# Nanobody substitutions against a Eubacteriales dUTP diphosphatase

The target is dUTP diphosphatase from Eubacteriales, an enzyme that hydrolyses dUTP to dUMP.

Target sequence, possibly one domain of the protein: MKEIEVAVEICREGAKLPEYQNEWDSGMDVCAAEDVIIRPNETVIVPTGLKLAIPPGYEIQVRPRSGITLRTPLRISNSPGTIDAGYRDEVGIIITNTSAETGDSTEYYTVDSLGNKQGIYLIRKGDRIAQLVLQEVPRMRLKVVDSVAGIGTNRGGGFGSTGVNEREAKI

The site combines strand residues, including V36, I37, E42, V44, I45 and P47, with loop residues such as R12, E34, D35, R39, T106 and Y108. It offers hydrophobic side chains, charges of both signs and exposed backbone.

Starting nanobody: QVQLQESGGGLVQPGGSLRLSCAASGSIFSSDIVGWYRQAPGKQREPVAISLGSGSTLYAEPVKGRFTISRDNAQNKVYLQMNSLKPEDTAVYYCWLQRLPYARSSWGQGTQVTVSS

A model of the two together, with the target as the first chain:
């Protein structure tokens, strides 16, 4: 199993290091470094208390945890989020609460809530809110050509094959 | 960054009342979330009362009906009226402000509330 060293700086008191939960997991679970309240239809940046030095040739993707996505209206708005090799500021997890407006809410919910409850969500310091996936990324070098039609196999069908009418799509 | 300073803590008998105040060093925007957290000895800091903006408030279950949060954005103040106090309410109480979308939280230094005979 190939391992790549990623330098980490903890920049908030009490922030937790990300961890693989199981031996063959593709991503490390990452925790919130502070309590964050997210109202319906709001998008917020949840601090992790982590700064990373990702080696050149790699990126880290911020991906959702499936349990949170299944059971709550919380979404990682830019999933997969990209952390570039040159990024040195605190890693933030961009989360939208996609709840319908509830009006006179007197309750809040958490990442442990079940049943896709609509309303105010509290992310608590230490909650596992996303996963970090290290990915090898080759760098593109573009070659401008007059036409791509004669390069490799032209499968055809473009936008029409993927449109809103799949019964008529050609693959 | 907004600085927060609490006042109004102290020693009170069970069944008594206290009013906590929090002064902000800058403007409190109507969109800000403000509130009170508390930390009892040996326990984690927990939210007590949260004002989400105009009209909406959240209370921790043990304090519902006894505590009331209010805010005066024009005076940059947040208050916590605590009635029917119990020994279990003994804690350091912290004023808290969250400014979105960057989740920049500000914390006061805390004020001690002790409920004892």
């Amino acid at each position: 199993m190939k391992e790549i060293e990623v330098a980490v700086e903890i920049c908030r008191e009490g922030a937790k290091l990300p961890e693989y939960q199981n031996e063959w997991d593709s991503g490390m679970d990452v925790c919130a470094a502070e309590d964050v309240i997210i109202r319906p239809n709001e998008t917020v940046i949840v601090p992790t208390g982590l700064k990373l030095a990702i080696p050149p040739g790699y990126e880290i993707q911020v991906r959702p945890r499936s349990g949170i996505t299944l059971r709550t209206p919380l979404r990682i708005s830019n999933s997969p989020g990209t952390i570039d090799a040159g990024y040195r500021d605190e890693v933030g997890i961009i989360i939208t609460n996609t709840s319908a407006e509830t009006g006179d809410s007197t309750e809040y919910y958490t990442v442990d809530s079940l049943g896709n409850k609509q309303g105010i969500y509290l992310i608590r310091k230490g909650d596992r809110i996303a996963q970090l996936v290290l990915q090898e990324v080759p760098r593109m070098r573009l070659k401008v050509v007059d036409s791509v039609a004669g390069i490799g196999t032209n499968r055809g069908g473009g936008f029409g094959s993927t449109g809103v009418n799949e019964r008529e799509a050609k693959i | 960054q907004v600085q927060l300073q609490e006042s109004g803590g102290g020693l009170v008998q069970p069944g008594g009342s206290l009013r906590l105040s929090c002064a902000a060093s800058g403007s409190i925007f109507s969109s800000d979330i403000v509130g009170w957290y508390r930390q009892a000895p040996g326990k984690q800091r927990e939210p007590v009362a949260i004002s989400l903006g105009s009209g909406s408030t959240l209370y921790a279950e043990p304090v519902k009906g006894r505590f009331t949060i209010s805010r005066d954005n024009a005076q940059n103040k947040v208050y916590l009226q605590m009635n029917s106090l119990k020994p279990e309410d003994t804690a350091v109480y912290y004023c808290w402000l969250q400014r979105l979308p960057y989740a920049r939280s500000s914390w006061g230094q805390g004020t001690q509330v002790t409920v004892s005979s």

Numbering runs sequentially along each chain and follows no antibody scheme. At the start, the binder's CDR1 lies near target I37 and R39, CDR2 reaches from there to Y108, and CDR3 lies along V36, V44 and I45.

All structures and binding effects described here are computed predictions, not laboratory measurements. Each design is made from the best design so far and compared with it, and its substitutions carry forward only if it does better.

## Design 1: I33H and L58A

With I33H in CDR1 and L58A in CDR2, predicted binding is improved, and both carry forward. H33 keeps the isoleucine's contact with target I37, gives up R39 and adds a hydrogen bond to E42. The small A58 only grazes target T106, Y108 and I120, which the leucine rested against, while the binder's framework P47 now meets target Y108 and L122. Less bulk may let the framework settle closer, although hydrogen bonds from the binder's S31 and L52 to target R39 are lost.

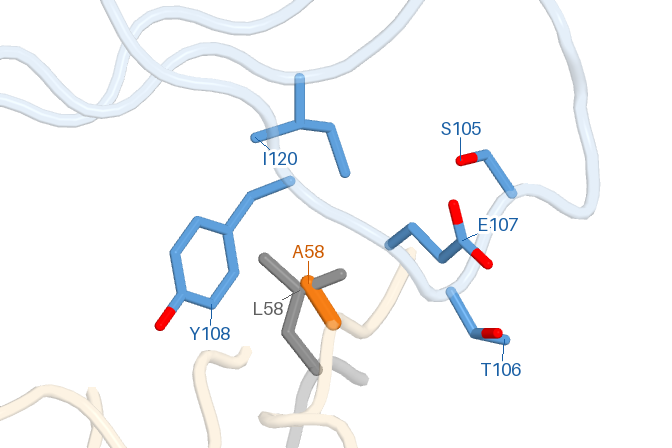
L58A beside target T106, Y108 and I120, with the old side chain gray, the new one orange and target residues blue. These views use one predicted model apiece and draw its polar contacts as dashes; the description keeps to bonds found in a majority of the models.

## Design 2: W96L, P101V and Y102K

W96L, P101V and Y102K, all in CDR3, give a much poorer predicted binder that cannot be placed reliably on the target. Beforehand, W96 covers target I37, P101 pairs its backbone with I45, and Y102 lies across I45, P47 and E90. Removing both aromatic side chains and a rigid proline plausibly costs both surface and loop shape.

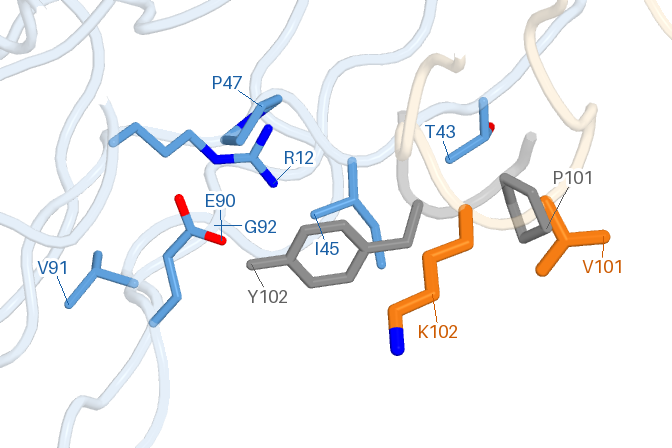
Y102K and P101V near target I45, P47 and E90.

## Design 3: P101T and Y102N

After P101T and Y102N, predicted affinity decreases sharply, again leaving the binding position uncertain. The binder's W96 is intact this time, so changing 101 and 102 together is enough to unsettle the model. A short, polar asparagine is probably a poor cover for target I45 and P47.

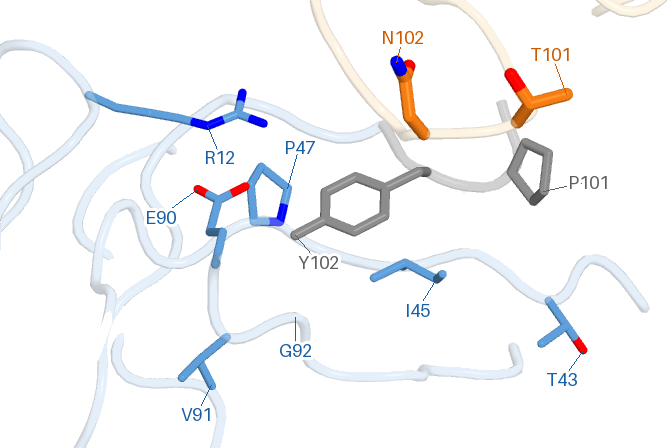
Y102N and P101T laid onto the earlier design's pose, near target I45, P47 and E90.

## Design 4: Y59P, Y102F and A103V

Y59P in CDR2, with Y102F and A103V in CDR3, makes the modelled interaction stronger, and all three are kept. F102 gives up the tyrosine's hydrogen bond to target E90 but retains its packing and also reaches G92. V103 extends the alanine's contact from target V36 to V44 and P47, and adds a hydrogen bond involving backbone with R12. P59 loses backbone pairing with target T106, while the binder's A58 gains a hydrogen bond to Y108 and its E61 one to T106. Fuller hydrophobic coverage is a likely benefit, though no substitution is isolated.

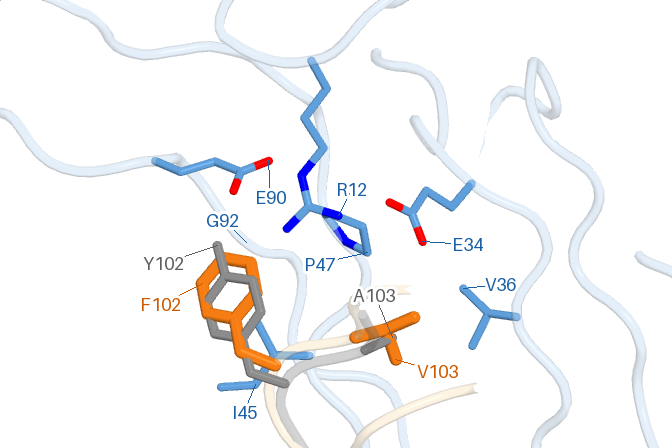
Y102F and A103V among target R12, V36, I45, P47, E90 and G92.

## Design 5: S54A, Q98L and R104H

Combining S54A in CDR2 with Q98L and R104H in CDR3 greatly reduces predicted binding. L98 still touches target V36 but lacks the amide that bonds to the I37 backbone. A54 hardly reaches target R39, and H104 makes no lasting contact. The binder's H33, A58 and E61 also lose hydrogen bonds. These losses may outweigh any relief from removing an arginine near the positive target R12.

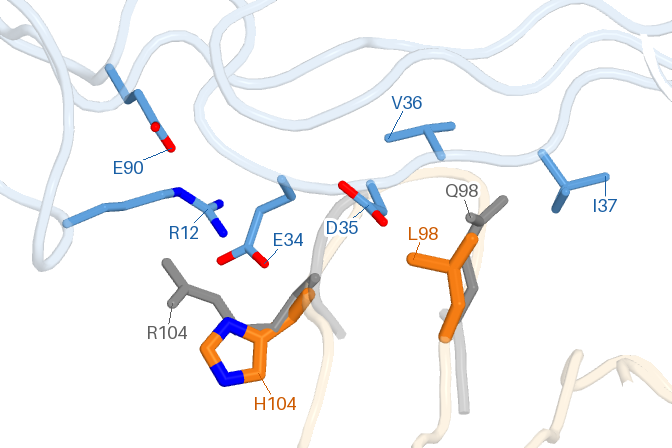
Q98L and R104H near target R12, V36 and I37.

## Design 6: S54K and F102N

S54K and F102N make the modelled interaction far weaker. N102 holds on to target I45 alone, leaving P47, E90 and G92 uncovered, which again suggests a need for a broad ring. K54 still contacts target R39, but brings a positive charge beside it.

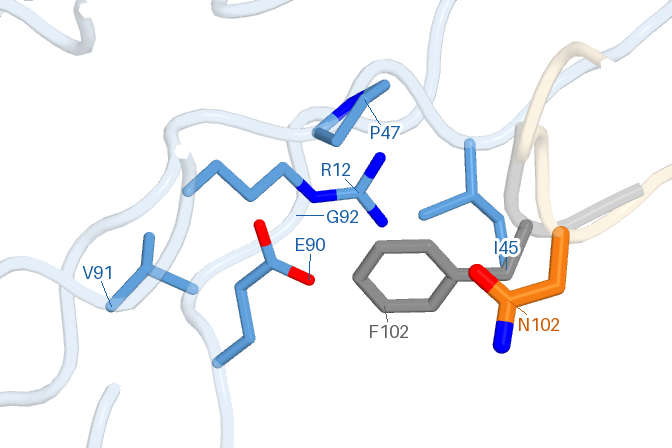
F102N facing target I45, P47, E90 and G92.

## Design 7: S54L, V103A and R104G

The design with S54L, V103A and R104G is a much poorer predicted binder. Alanine at 103 keeps target V36 and the I45 backbone pairing, but loses V44, P47 and the bond with R12. L54 merely brushes target R39, as G104 does E34. The smaller CDR3 side chains probably leave the patch underfilled, and glycine may loosen the loop.

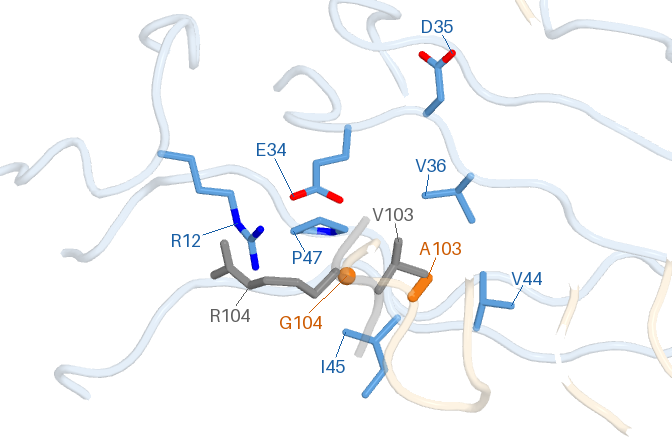
V103A and R104G near target R12, E34, V36, V44 and P47.

## Design 8: F29S and G53D

With F29S in CDR1 and G53D in CDR2, predicted binding is essentially unchanged, so neither is carried into the next design. D53 forms a salt bridge with target R39 where glycine had no regular partner, and position 29 stays out of contact either way. The bridge may be worth little on its own, or F29S may offset it.

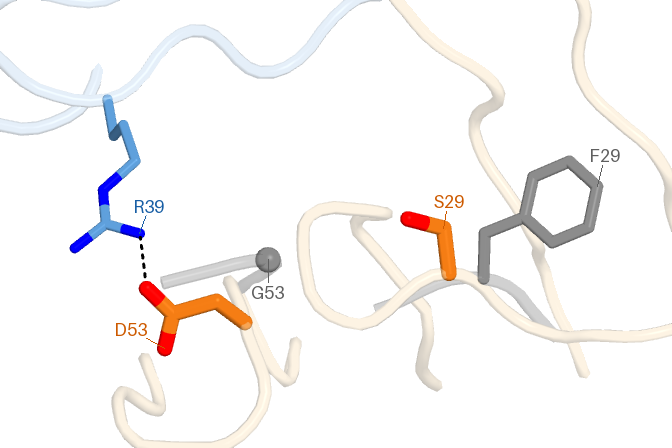
G53D and F29S, with target R39.

## Design 9: Q98Y and R104H

Q98Y with R104H lowers predicted affinity steeply, and the model finds no dependable binding arrangement. The binder's Q98 fits against target V36 while bonding to the I37 backbone, a role that a bulky tyrosine may be unable to fill. R104H is present in both designs that alter 98, so their effects cannot be separated.

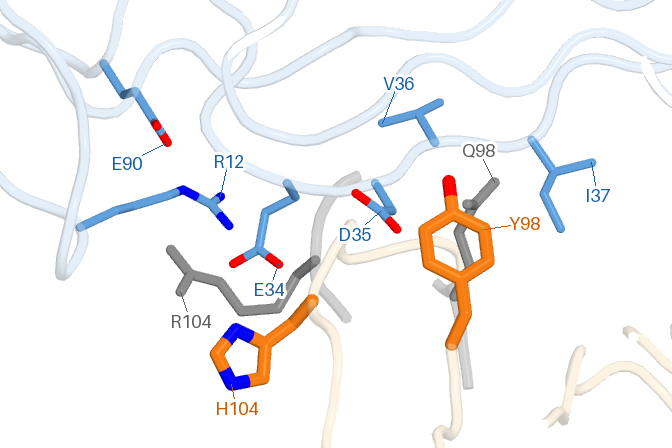
Q98Y and R104H near target R12, V36 and I37.

## Design 10: I50V, S54F and V103T

When I50V and S54F in CDR2 accompany V103T, the modelled interaction gets much weaker. Threonine is shaped like valine and adds a hydrogen bond to the target I45 backbone, yet it loses V44, P47 and R12. The binder's F102 also slips off target G92. V50 keeps its contact with target Y108, while F54 scarcely meets R39. A hydroxyl at 103 appears to be a poor trade for hydrophobic contact.

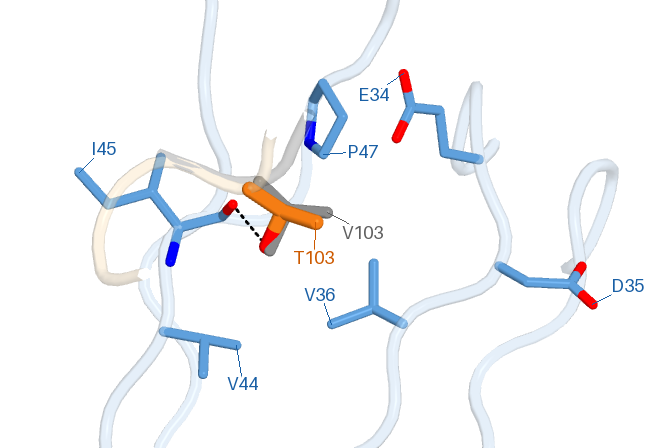
V103T beside target V36, V44, I45 and P47.

## Design 11: L52D, P59Y and R104D

For L52D, P59Y and R104D, predicted binding is reduced. D52 adds a salt bridge to the leucine's contact with target R39. However, D104 only exchanges a like-charge neighbour, target R12, for another, E34. Y59 skims target T106 to Y108, and the binder's E61 loses its bond to T106 and sits near the acidic E107. These repulsions may outweigh the new bridge.

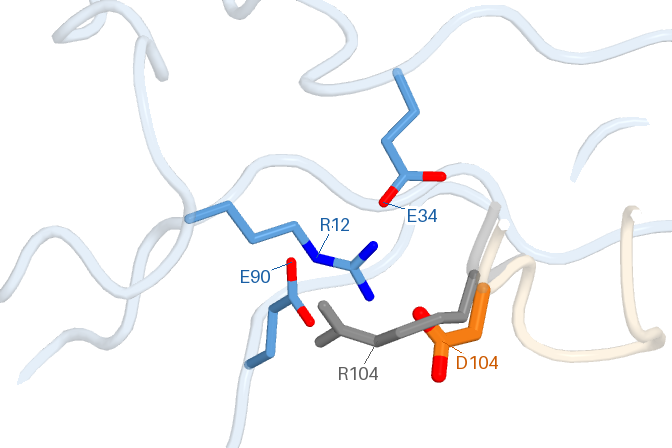
R104D near target R12, E34 and E90.

## Design 12: I50V and S105L

I50V and S105L yield a poorer predicted binder. At this CDR3 position, serine hydrogen-bonds to target E34, whereas L105 simply leans against E34 and D35, an unpromising setting for a hydrophobic side chain. The shorter V50 has only a faint hold on target Y108 and I37.

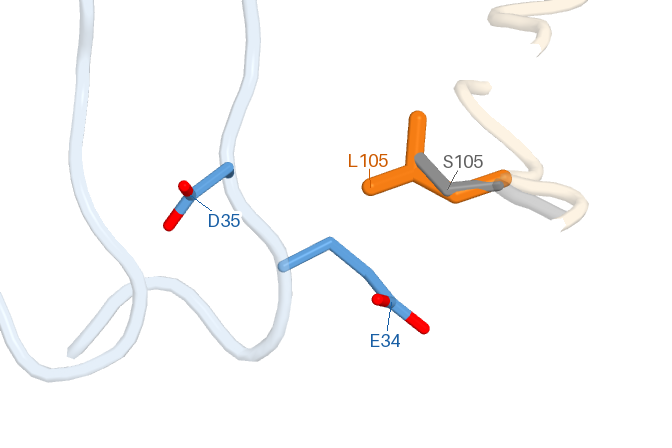
S105L next to target E34 and D35.

## Design 13: S54E and P101Y

With S54E and P101Y, predicted affinity decreases. E54 forms no salt bridge with target R39 and touches it less than serine does. Y101 preserves the backbone pairing with target I45, but its ring finds no partner, and the binder's L100 loses V44. Proline may matter here for shaping the loop.

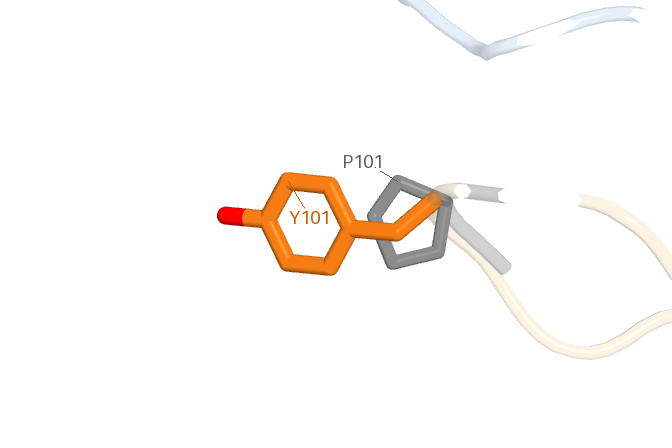
P101Y, with no target residue close enough to be drawn.

## Design 14: A58L and L100H

A58L together with L100H in CDR3 reduces predicted binding by a large margin. The restored leucine contacts target T106 and I120 but loses Y108, and the binder's P47 leaves Y108 and L122. This mirrors design 1 and supports the idea that bulk at 58 holds the framework away. H100 stays on target V44 and bonds to E42, but the binder's H33 loses its own bond to that glutamate.

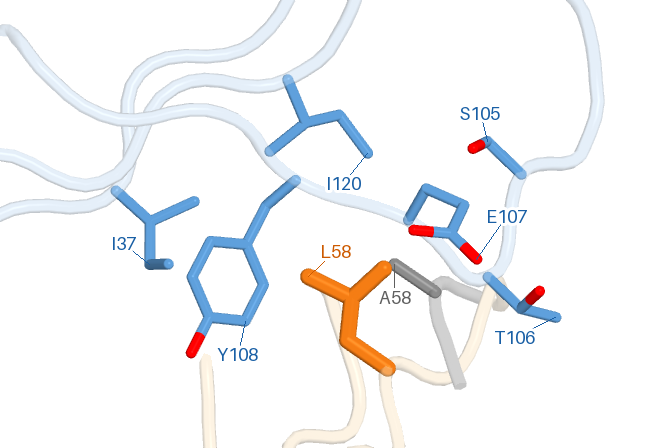
A58L among target T106, Y108 and I120.

## Design 15: G53D and L100G

Pairing G53D with L100G increases predicted affinity, and this becomes the best design so far. D53 again bridges to target R39, despite the like charge of nearby E42. G100 gives up the leucine's contact with target V44, while the binder's S105 gains a bond to the D35 backbone. Since G53D brings no net gain in design 8, glycine may help by letting CDR3 adjust, but the contacts do not settle this.

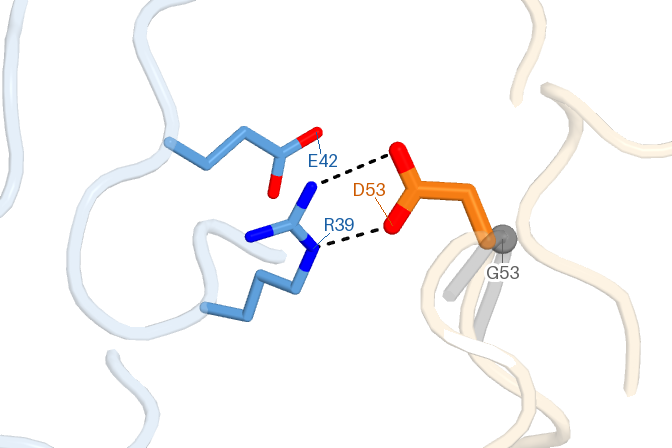
G53D beside target R39 and E42.

## Design 16: R104L and S105D

R104L and S105D leave the modelled interaction far weaker, with no trustworthy placement of the nanobody. They replace the serine that bonds to the target D35 backbone and remove the neighbouring positive charge. An aspartate near target E34 and D35 would be expected to meet repulsion.

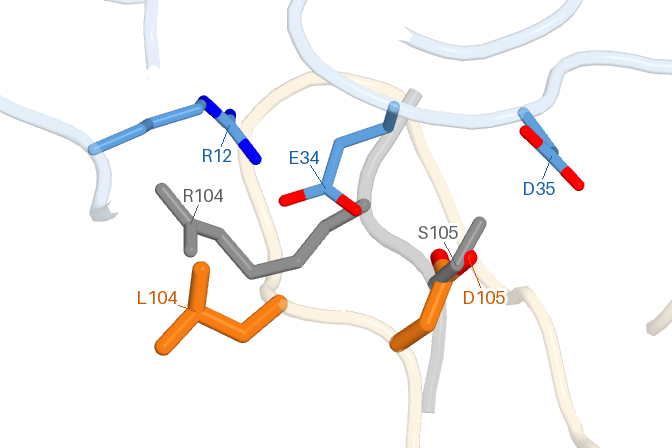
S105D and R104L near target R12, E34 and D35.

## Design 17: P59S and F102L

With P59S and F102L, predicted binding is reduced. L102 covers target I45 and P47 but falls short of E90 and G92, suggesting that hydrophobicity alone does not replace the ring. S59 recovers backbone pairing with target T106, while the binder's A58 and S105 lose their bonds to Y108 and D35. New CDR2 contacts with target I37, R39 and I120 apparently do not compensate.

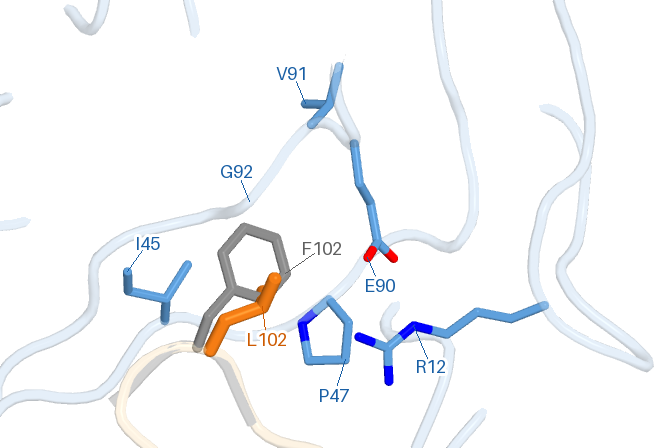
F102L facing target I45, P47, E90 and G92.

## Design 18: P101Y and V103I

The combination of P101Y and V103I is a poorer predicted binder. Both residues keep their backbone pairing with target I45, and I103 retains R12, V36 and V44 but loses P47. The binder's S54 leaves target R39, and its S105 loses the D35 bond. Either the extra bulk or the missing proline could be shifting the loop.

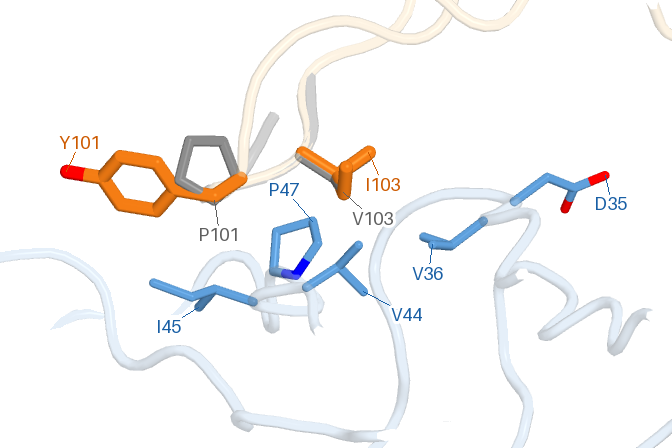
V103I and P101Y near target V36, V44, I45 and P47.

## The resulting nanobody

Design 15 is the best overall, carrying I33H, G53D, L58A, Y59P, L100G, Y102F and A103V. Its predicted binding is greatly improved over the start, and its interface is modelled with confidence.

Final sequence: QVQLQESGGGLVQPGGSLRLSCAASGSIFSSDHVGWYRQAPGKQREPVAISLDSGSTAPAEPVKGRFTISRDNAQNKVYLQMNSLKPEDTAVYYCWLQRGPFVRSSWGQGTQVTVSS

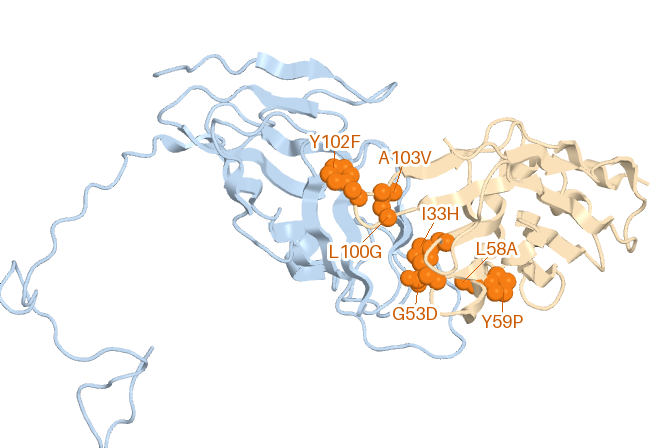
The final complex, with the target pale blue, the binder pale orange and side chains that differ from the start as orange spheres.

## What this target wants from a binder

Because every design changes several residues, preferences at single positions are inferences. The predictions favor a CDR3 that pairs its backbone with target I45 and covers the surrounding hydrophobic patch. That means proline at binder position 101, an aromatic ring at 102 and valine at 103. The binder's W96 covers target I37, while Q98 and S105 supply polar groups for the backbone of target I37 and D35. Position 100 needs no side chain.

Elsewhere, the predictions favor histidine at binder position 33 to bond with target E42, and a small residue at 58, with I50, P59 and framework P47 lying against the target's T106 and Y108 region. Aspartate at 53 complements target R39, although its predicted benefit appears only alongside L100G.

The predictions argue against bulk at binder position 58, nonaromatic residues at 102, a smaller, larger or polar residue at 103, and leucine or aspartate at 105. Every design replacing the binder's S54 or R104 also fares worse, for reasons the contacts only partly explain, so both are best retained, even with R104 close to target R12.